Engineer: The site mixes an aromatic, oily patch with a glycine-rich loop and several acidic side chains. How does a small helical binder cover the grease while satisfying the charges and exposed backbone? The target is a pyridoxamine 5'-phosphate oxidase family protein from Actinomycetota.

Target sequence: MTDTGAMAERVLGAITYMVLATADADGTPWATPVWFAREGDDFYWVSRPGAQHSRNIAERPDVSLVVFDSTVAVGSASSFYARARAGLVPDGELAGGVAVFAAECDRQGIGAWTVDDVTGDAELRLYRASITAAWVLAEDGGPDRRLDVPWPAT

Starting minibinder: MSELSPEERGREQAQIALRAFRAEVRDNGATTREEYRAIKEKLKERFKDSPRALQMIDFYEFALTN

In silico complex, binder last:
Amino acid sequence: MTDTGAMAERVLGAITYMVLATADADGTPWATPVWFAREGDDFYWVSRPGAQHSRNIAERPDVSLVVFDSTVAVGSASSFYARARAGLVPDGELAGGVAVFAAECDRQGIGAWTVDDVTGDAELRLYRASITAAWVLAEDGGPDRRLDVPWPAT
Amino acid sequence: MSELSPEERGREQAQIALRAFRAEVRDNGATTREEYRAIKEKLKERFKDSPRALQMIDFYEFALTN
């Protein structure tokens, strides 16, 4: 198997949570699952700005993420890994980002979102991680290694 | 006469539930996990007949407490 893009799309199309890895100002790591929507290089989620991962991102926007199916048998693992820069979606880009997030939420039965639901007095805000490098786990039966994915896909 | 399909009604109910959750947070001044959980339980009773609304309520509480 040499089509790493197809391997990545298979995992990303099957799994709706990612593990987001962040660090605080002292470098102390924090890992948390977030429900995500994706378009191209951009991964979106909603969180409170006061959440630990949100505070970490405000201090250190360089993050990593993993998407994997933890329910498969040993030896059948598929994993997507990426480095990204994360932050609040700027006001001028909110309409586009909310459109991506809302479309995936609707597809998954989580309801409809509008810009109003992530601005003003809302507790939640829209965040984005933009991928700068990506890998998938090799599936050829050899030693565990991460294969480069040609990213960004756009 | 209603023209909403069952799917459209489900999405409408989920949106109403999202807005109801936000209103409860605002009106009660809720800031803690325990308060958000209480709002979730209240709204799940209100929307018990709408699977999409129930899912939205669970999602919203998850996002608030994560």

Analyst: Every structure and binding effect here is computed, and however believable, none is measured. The binder starts with two helices on the site. On helix 1, R11, R19 and R22 pair with target aspartates. On helix 3, M56, F59 and Y60 gather around target W113, while R52 pairs with target D106 and L64 lies against target R48, E123 and L124.

Engineer: With that as the current lead, what do the binder substitutions R11N+L18M+F62A+L64F do?

Analyst: The design is predicted to bind far worse. N11 reduces the salt bridge with target D106 to a hydrogen bond, and binder E7 now sits near that like charge. A62 leaves target Y17, while M18 and F64 keep the old partners. Poorer charge matching may contribute.

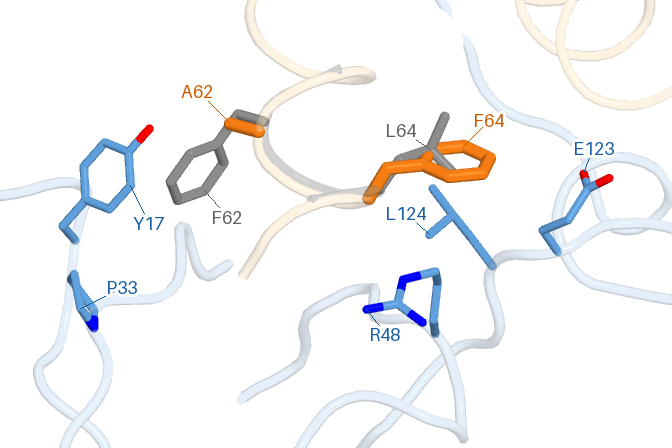
L64F and F62A near target Y17, R48, E123 and L124, with old side chains gray, new ones orange and target residues blue. Throughout, dashed lines are the polar contacts of just the one model drawn; only those that persist from model to model count as bonds in the text.

Engineer: What about R22M+R26H+F62V+L64D?

Analyst: Predicted affinity falls sharply, and no reliable bound structure emerges. Methionine cannot replace R22's salt bridges to target D116, D117 and D121, and D64 would bring an acid near target E123, but both explanations are inferences.

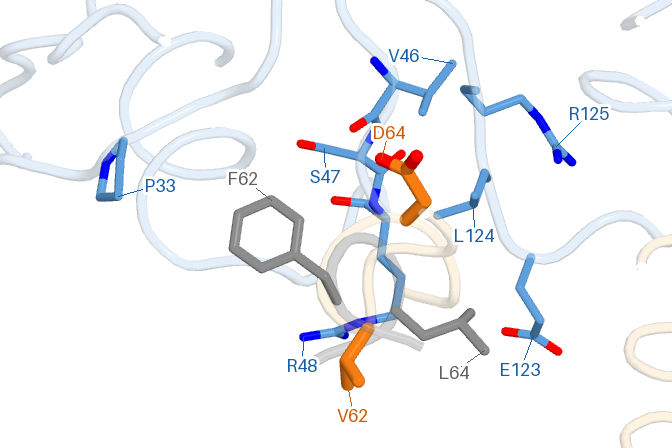
L64D and F62V laid onto the earlier design's pose, near target P33, R48, E123 and L124.

Engineer: And R11E+R19F+R22Q+L64R?

Analyst: The modelled interaction gets much weaker. Helix 1 loses its arginine salt bridges to the target's aspartates, a likely cost. R64 pairs with target E123, but also approaches the positive target R48.

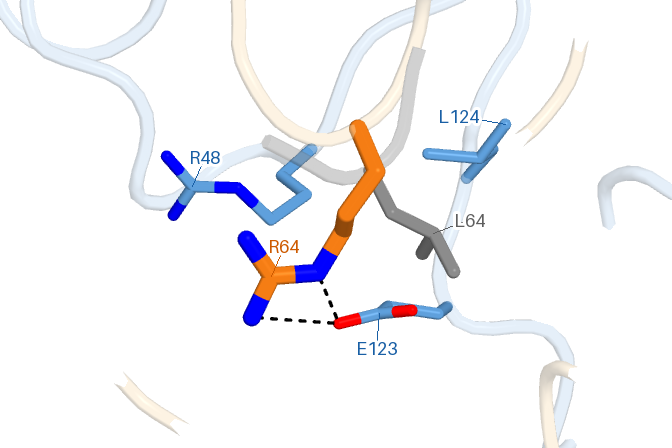
L64R beside target R48, E123 and L124.

Engineer: How does R19I+R22Y+F59Y+L64Y fare?

Analyst: It is computed to be strongly unfavorable. The placement is too uncertain to read contacts from. Chemically, it removes two charges facing target aspartates and adds a hydroxyl where F59 meets oily residues.

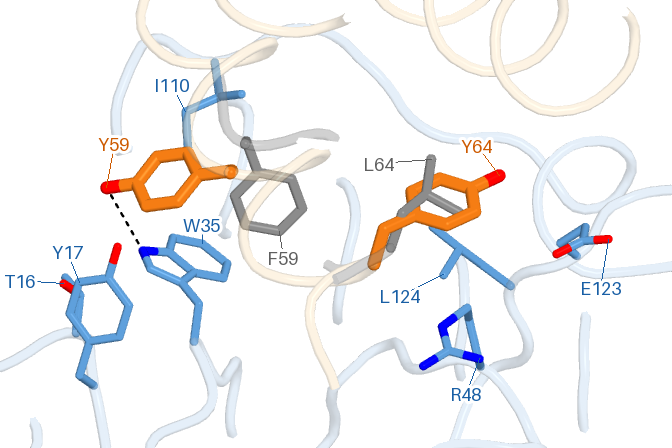
F59Y and L64Y with target W35, R48, I110 and L124.

Engineer: What happens with R19E+R52M+Q55N+M56N?

Analyst: Predicted affinity stays about level, so the current lead stands. Salt bridges to target D117 and D106 disappear at positions 19 and 52. However, N55 hydrogen-bonds to the target's G109 backbone, and N56 to its A112 backbone and W113. Those bonds may offset the lost charges.

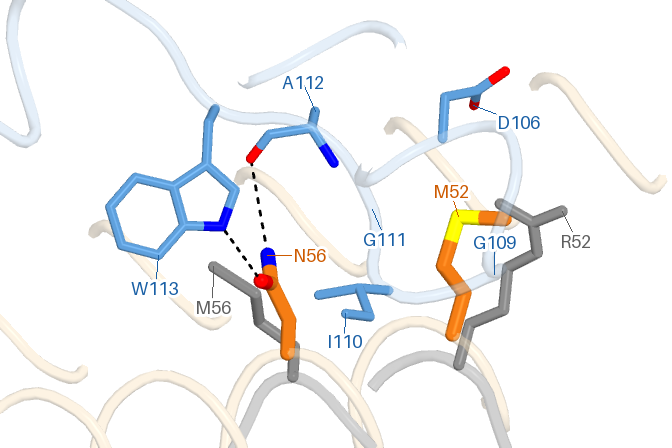
M56N and R52M along target D106 and G109 through W113.

Engineer: What does L18M+L64A do?

Analyst: The predicted effect is neutral, and neither is kept. M18 covers target W113 and D117 as leucine did. A64 loses the side-chain packing but retains the backbone hydrogen bond to target R48. Leucine's bulk seems dispensable here, though a new bond from binder Y36 to target E123 may compensate.

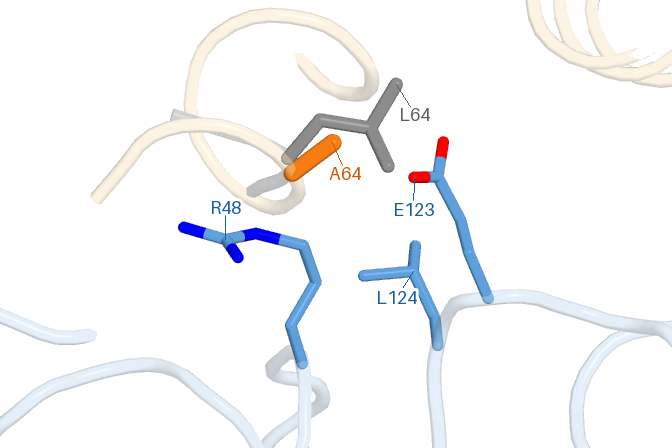
L64A beside target R48, E123 and L124.

Engineer: And R22Y+M56F+F59L+L64T?

Analyst: It is predicted to bind much worse, with no trustworthy docking. R22's charge goes while the residues covering target I110 and W113 change shape, so the cause cannot be singled out.

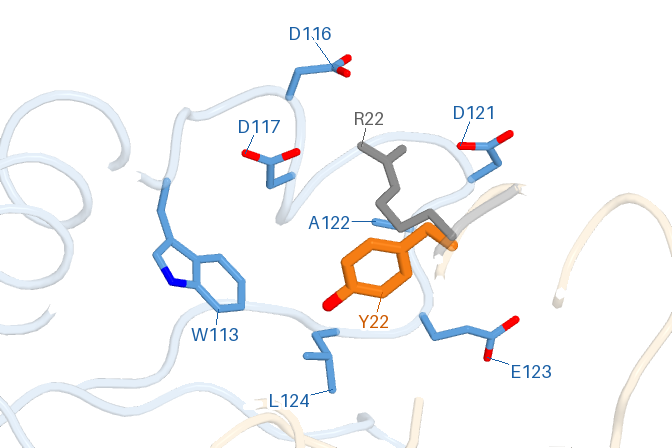
R22Y laid onto the earlier design's pose, near target D116, D117, D121 and A122.

Engineer: How about Q55N+F62A?

Analyst: Predicted affinity rises, and this becomes the current lead. Q55 only grazed the target loop, whereas the shorter N55 hydrogen-bonds to its G109 backbone and rests on I110. A62 gives up contact with target Y17. The better-placed amide is a plausible reason, but the substitutions come as a pair.

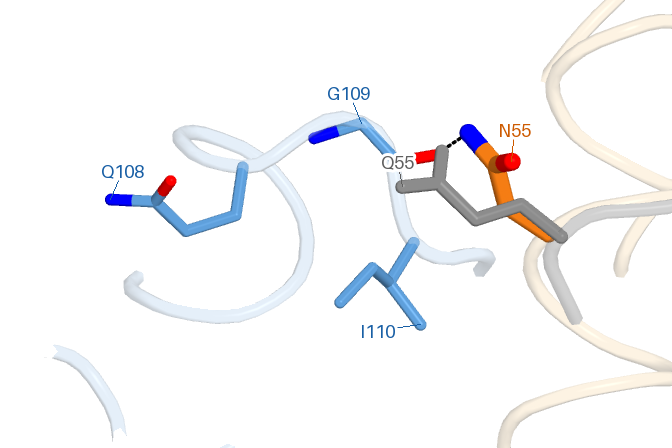
Q55N against target Q108, G109 and I110.

Engineer: From there, what does Q15R+R26K+F59L+E61F do?

Analyst: The modelled interaction gets stronger, and all four carry into the current lead. K26 forms a salt bridge with target D121, which R26 hardly reached. L59 keeps target W35, I110 and W113 but releases V46 and F101. Binder A63 now meets target V46, and R52 bonds to the target's I110 backbone, so leucine may let the helix settle differently. R15 and F61 make no lasting contact.

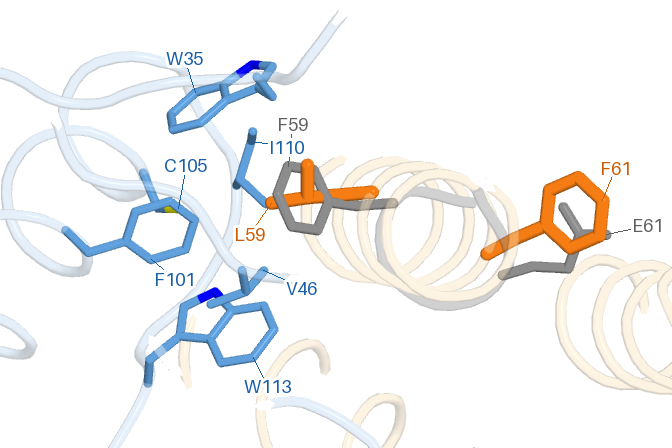
F59L and E61F with target W35, V46, F101, I110 and W113.

Engineer: What about A14G+N55Q+L59F+A62S?

Analyst: The predicted effect is negative. Q55 loses the bond to target G109. F59 regains target V46 and F101, but binder A63 leaves V46, so wider reach need not mean a better fit. Glycine at 14 may also loosen the helix.

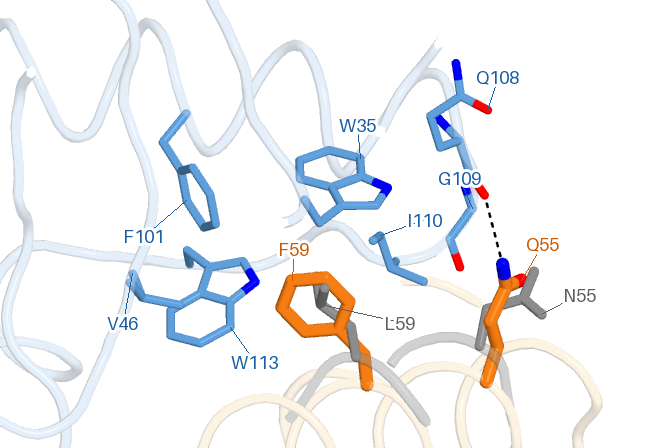
L59F and N55Q near target W35, V46, F101, G109 and I110.

Engineer: And R22Y+Y60W+L64R+N66Y?

Analyst: Predicted affinity drops steeply. Y22 bonds to the target's D117 backbone but forfeits the salt bridges. W60 leaves target W113, and R64 pairs with target E123 while crowding the like-charged R48. Y66 finds new contacts, including target Y17 and T32, which apparently cannot compensate.

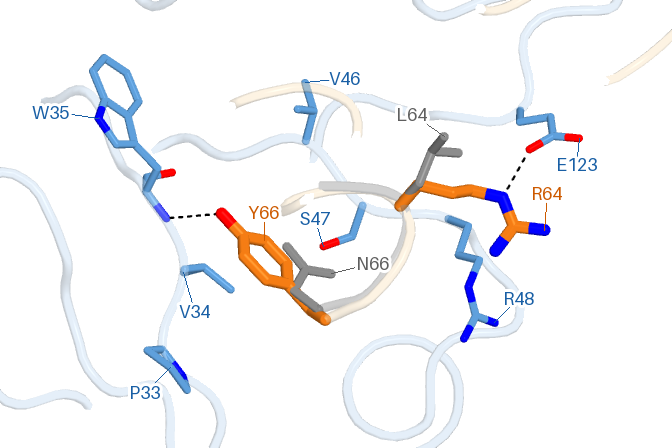
N66Y and L64R near target V34, W35, R48 and E123.

Engineer: How does R15S+L18R compare?

Analyst: The modelled interaction is about as strong, so the current lead stays. Position 15 remains without a stable partner. R18 keeps leucine's packing, bonds to the target's A112 backbone and pairs with its D117. Binder R19 and R22 lose that same aspartate, suggesting a salt bridge merely changes hands.

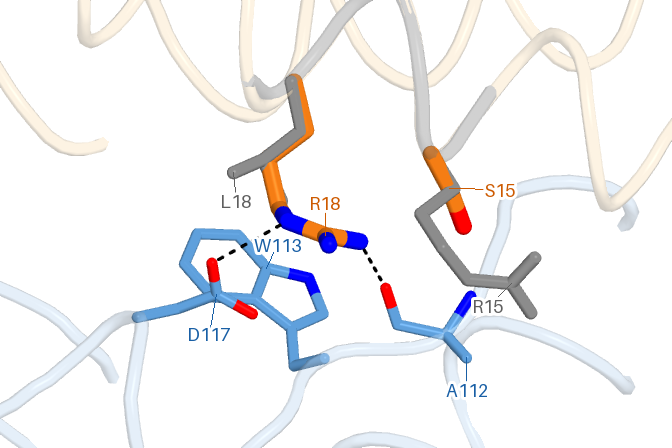
L18R and R15S with target A112, W113 and D117.

Engineer: What does M56Q+A62V do?

Analyst: Predicted affinity hardly moves, and neither is adopted. Q56 still lies on target I110 and G111, but trades methionine's packing on target W113 for hydrogen bonds to it and the A112 backbone. V62, like alanine, only brushes target Y17.

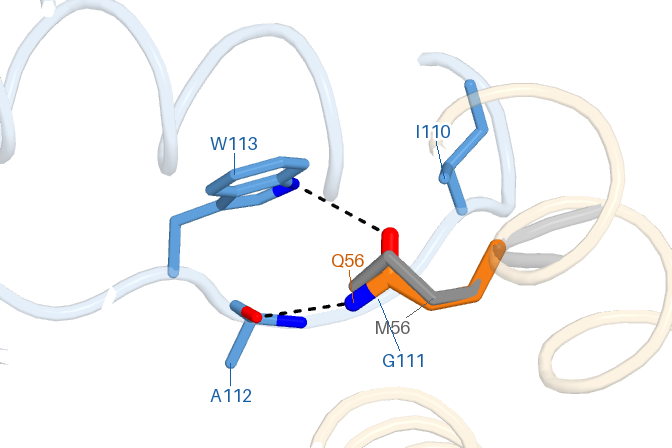
M56Q against target I110, G111, A112 and W113.

Engineer: And L18R+M56Q together?

Analyst: The pair is computed to be neutral, leaving the current lead in place. Both bond to the target's A112 backbone, and R18 again takes target D117 from R19 and R22. New polar bonds cost desolvation, which may cancel their benefit.

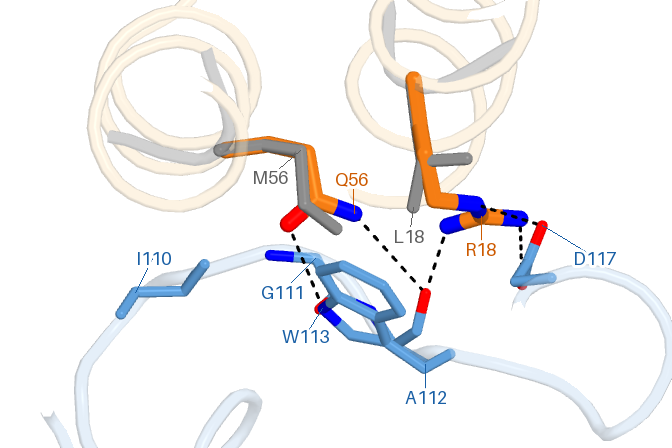
M56Q and L18R along target I110 through W113 and D117.

Engineer: What about R52K+Y60F+A62V+L64H?

Analyst: This design is predicted to bind far worse. K52 keeps the charge but loses arginine's salt bridge to target D106 and its backbone hydrogen bonds, perhaps lacking the reach and multiple donors. H64 stops packing on target R48 and E123, while F60 and V62 change little.

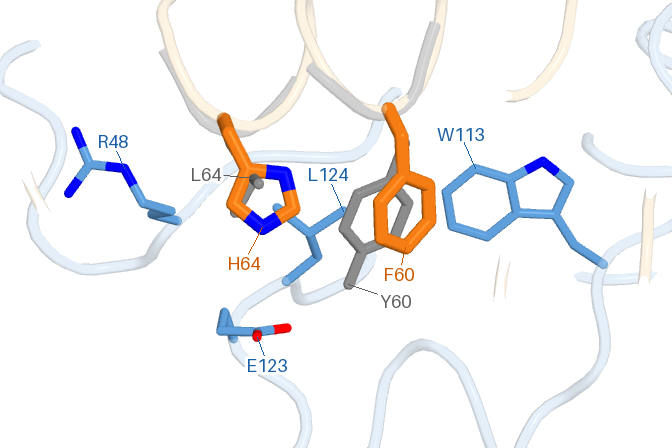
L64H and Y60F near target R48, W113, E123 and L124.

Engineer: How does R19H+K26H+R52S+L64Y do?

Analyst: The modelled interaction weakens. Salt bridges from positions 19, 26 and 52 to target D117, D121 and D106 vanish, though binder R15 picks up D117. S52 bonds to the target's G109 backbone, and Y64 keeps leucine's partners. Lost charge pairing is a reasonable suspect.

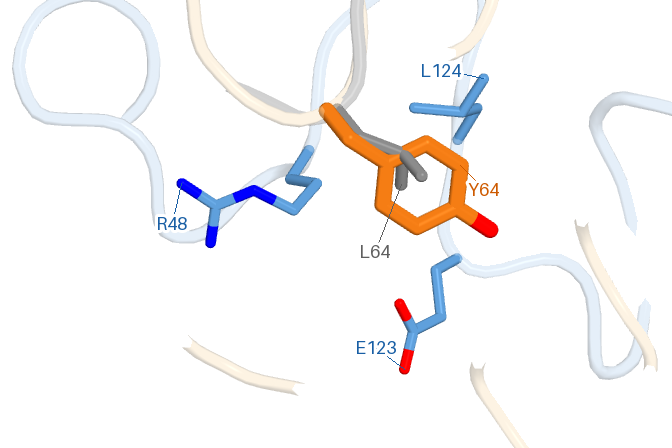
L64Y beside target R48, E123 and L124.

Engineer: And N55F+M56L?

Analyst: The predicted effect is strongly negative. F55 cannot make asparagine's side-chain hydrogen bond to target G109 and lies on target W35 and C105 instead. L56 and L59 both lose target I110 and W113, suggesting the helix shifts off its seat.

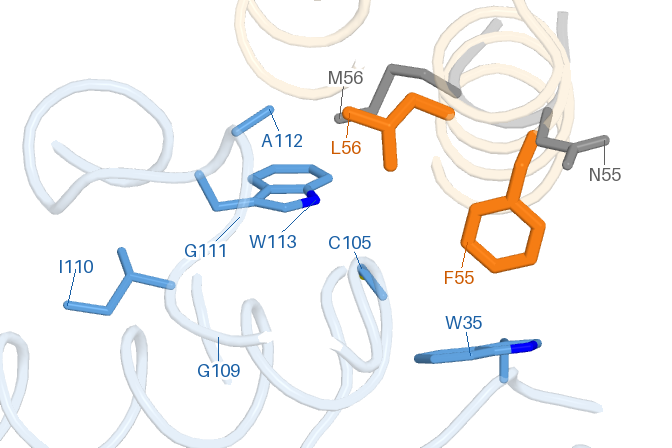
M56L and N55F near target W35, C105, G109, I110 and W113.

Engineer: What happens with R15W+L59W?

Analyst: Predicted affinity falls a long way. W15 scarcely reaches target A112. W59 extends to target V46 and F101, but binder L18, N55 and A63 lose packing on target W113, I110 and V46, respectively. The large ring may prop the binder away.

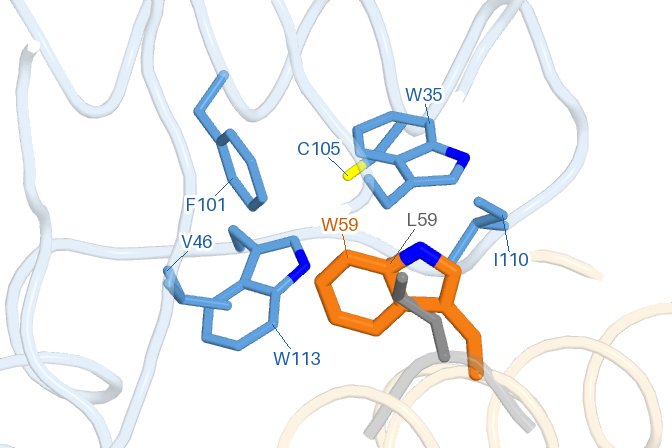
L59W among target W35, V46, F101, I110 and W113.

Engineer: And R11Q+R19F+R22E+L59A?

Analyst: It is computed to be unfavorable. The arginines' salt bridges disappear, E22 puts an acid by the target's aspartates, and A59 no longer reaches target W113. Binder R15 pairs with target D117, apparently without making up the loss.

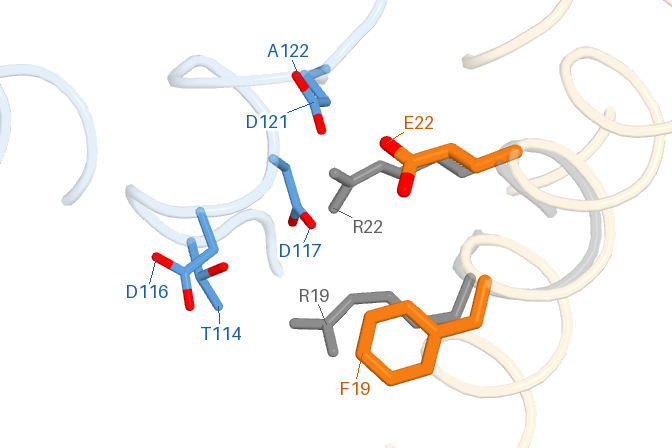
R22E and R19F near target T114, D116, D117 and D121.

Engineer: Which design comes out best overall?

Analyst: The one carrying Q15R+R26K+Q55N+F59L+E61F+F62A. It is predicted to bind far better than the start, with a confidently modelled interface.

Final sequence: MSELSPEERGREQARIALRAFRAEVKDNGATTREEYRAIKEKLKERFKDSPRALNMIDLYFAALTN

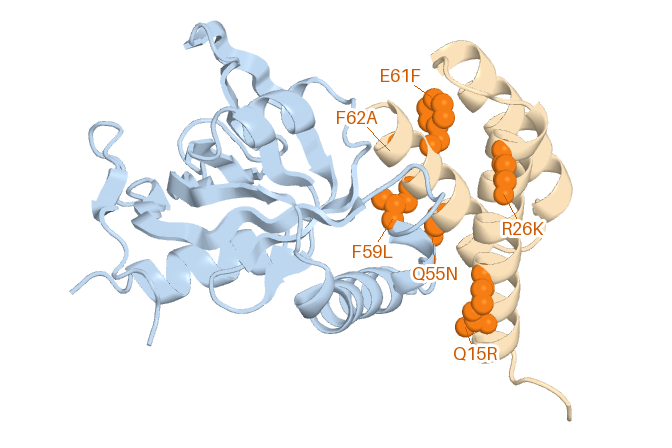
The whole final complex, with the target pale blue, the binder pale orange and side chains that differ from the start as orange spheres.

Engineer: So what does this target want from a binder?

Analyst: The predictions favor positive side chains facing its aspartates: R22 at D116, D117 and D121, K26 at D121, and R11 and R52 at D106. Every design replacing R22 is predicted to bind worse, though none changes it alone. Another arginine at 18 only competes with R19 and R22 for target D117.

On helix 3, they favor a short amide at 55 for the target's G109 backbone, methionine or an amide at 56, and a medium-sized hydrophobe at 59 against target W35, I110 and W113. Y60, A63 and L64 cover target L124, although alanine is tolerated at 64 and position 62 needs no ring.

The modelled results argue against stripping positive charge from helix 1, putting bulky aromatics at 55 or 59, and placing a charge at 64 between target R48 and E123. Since substitutions always come in groups, each of these preferences is an inference.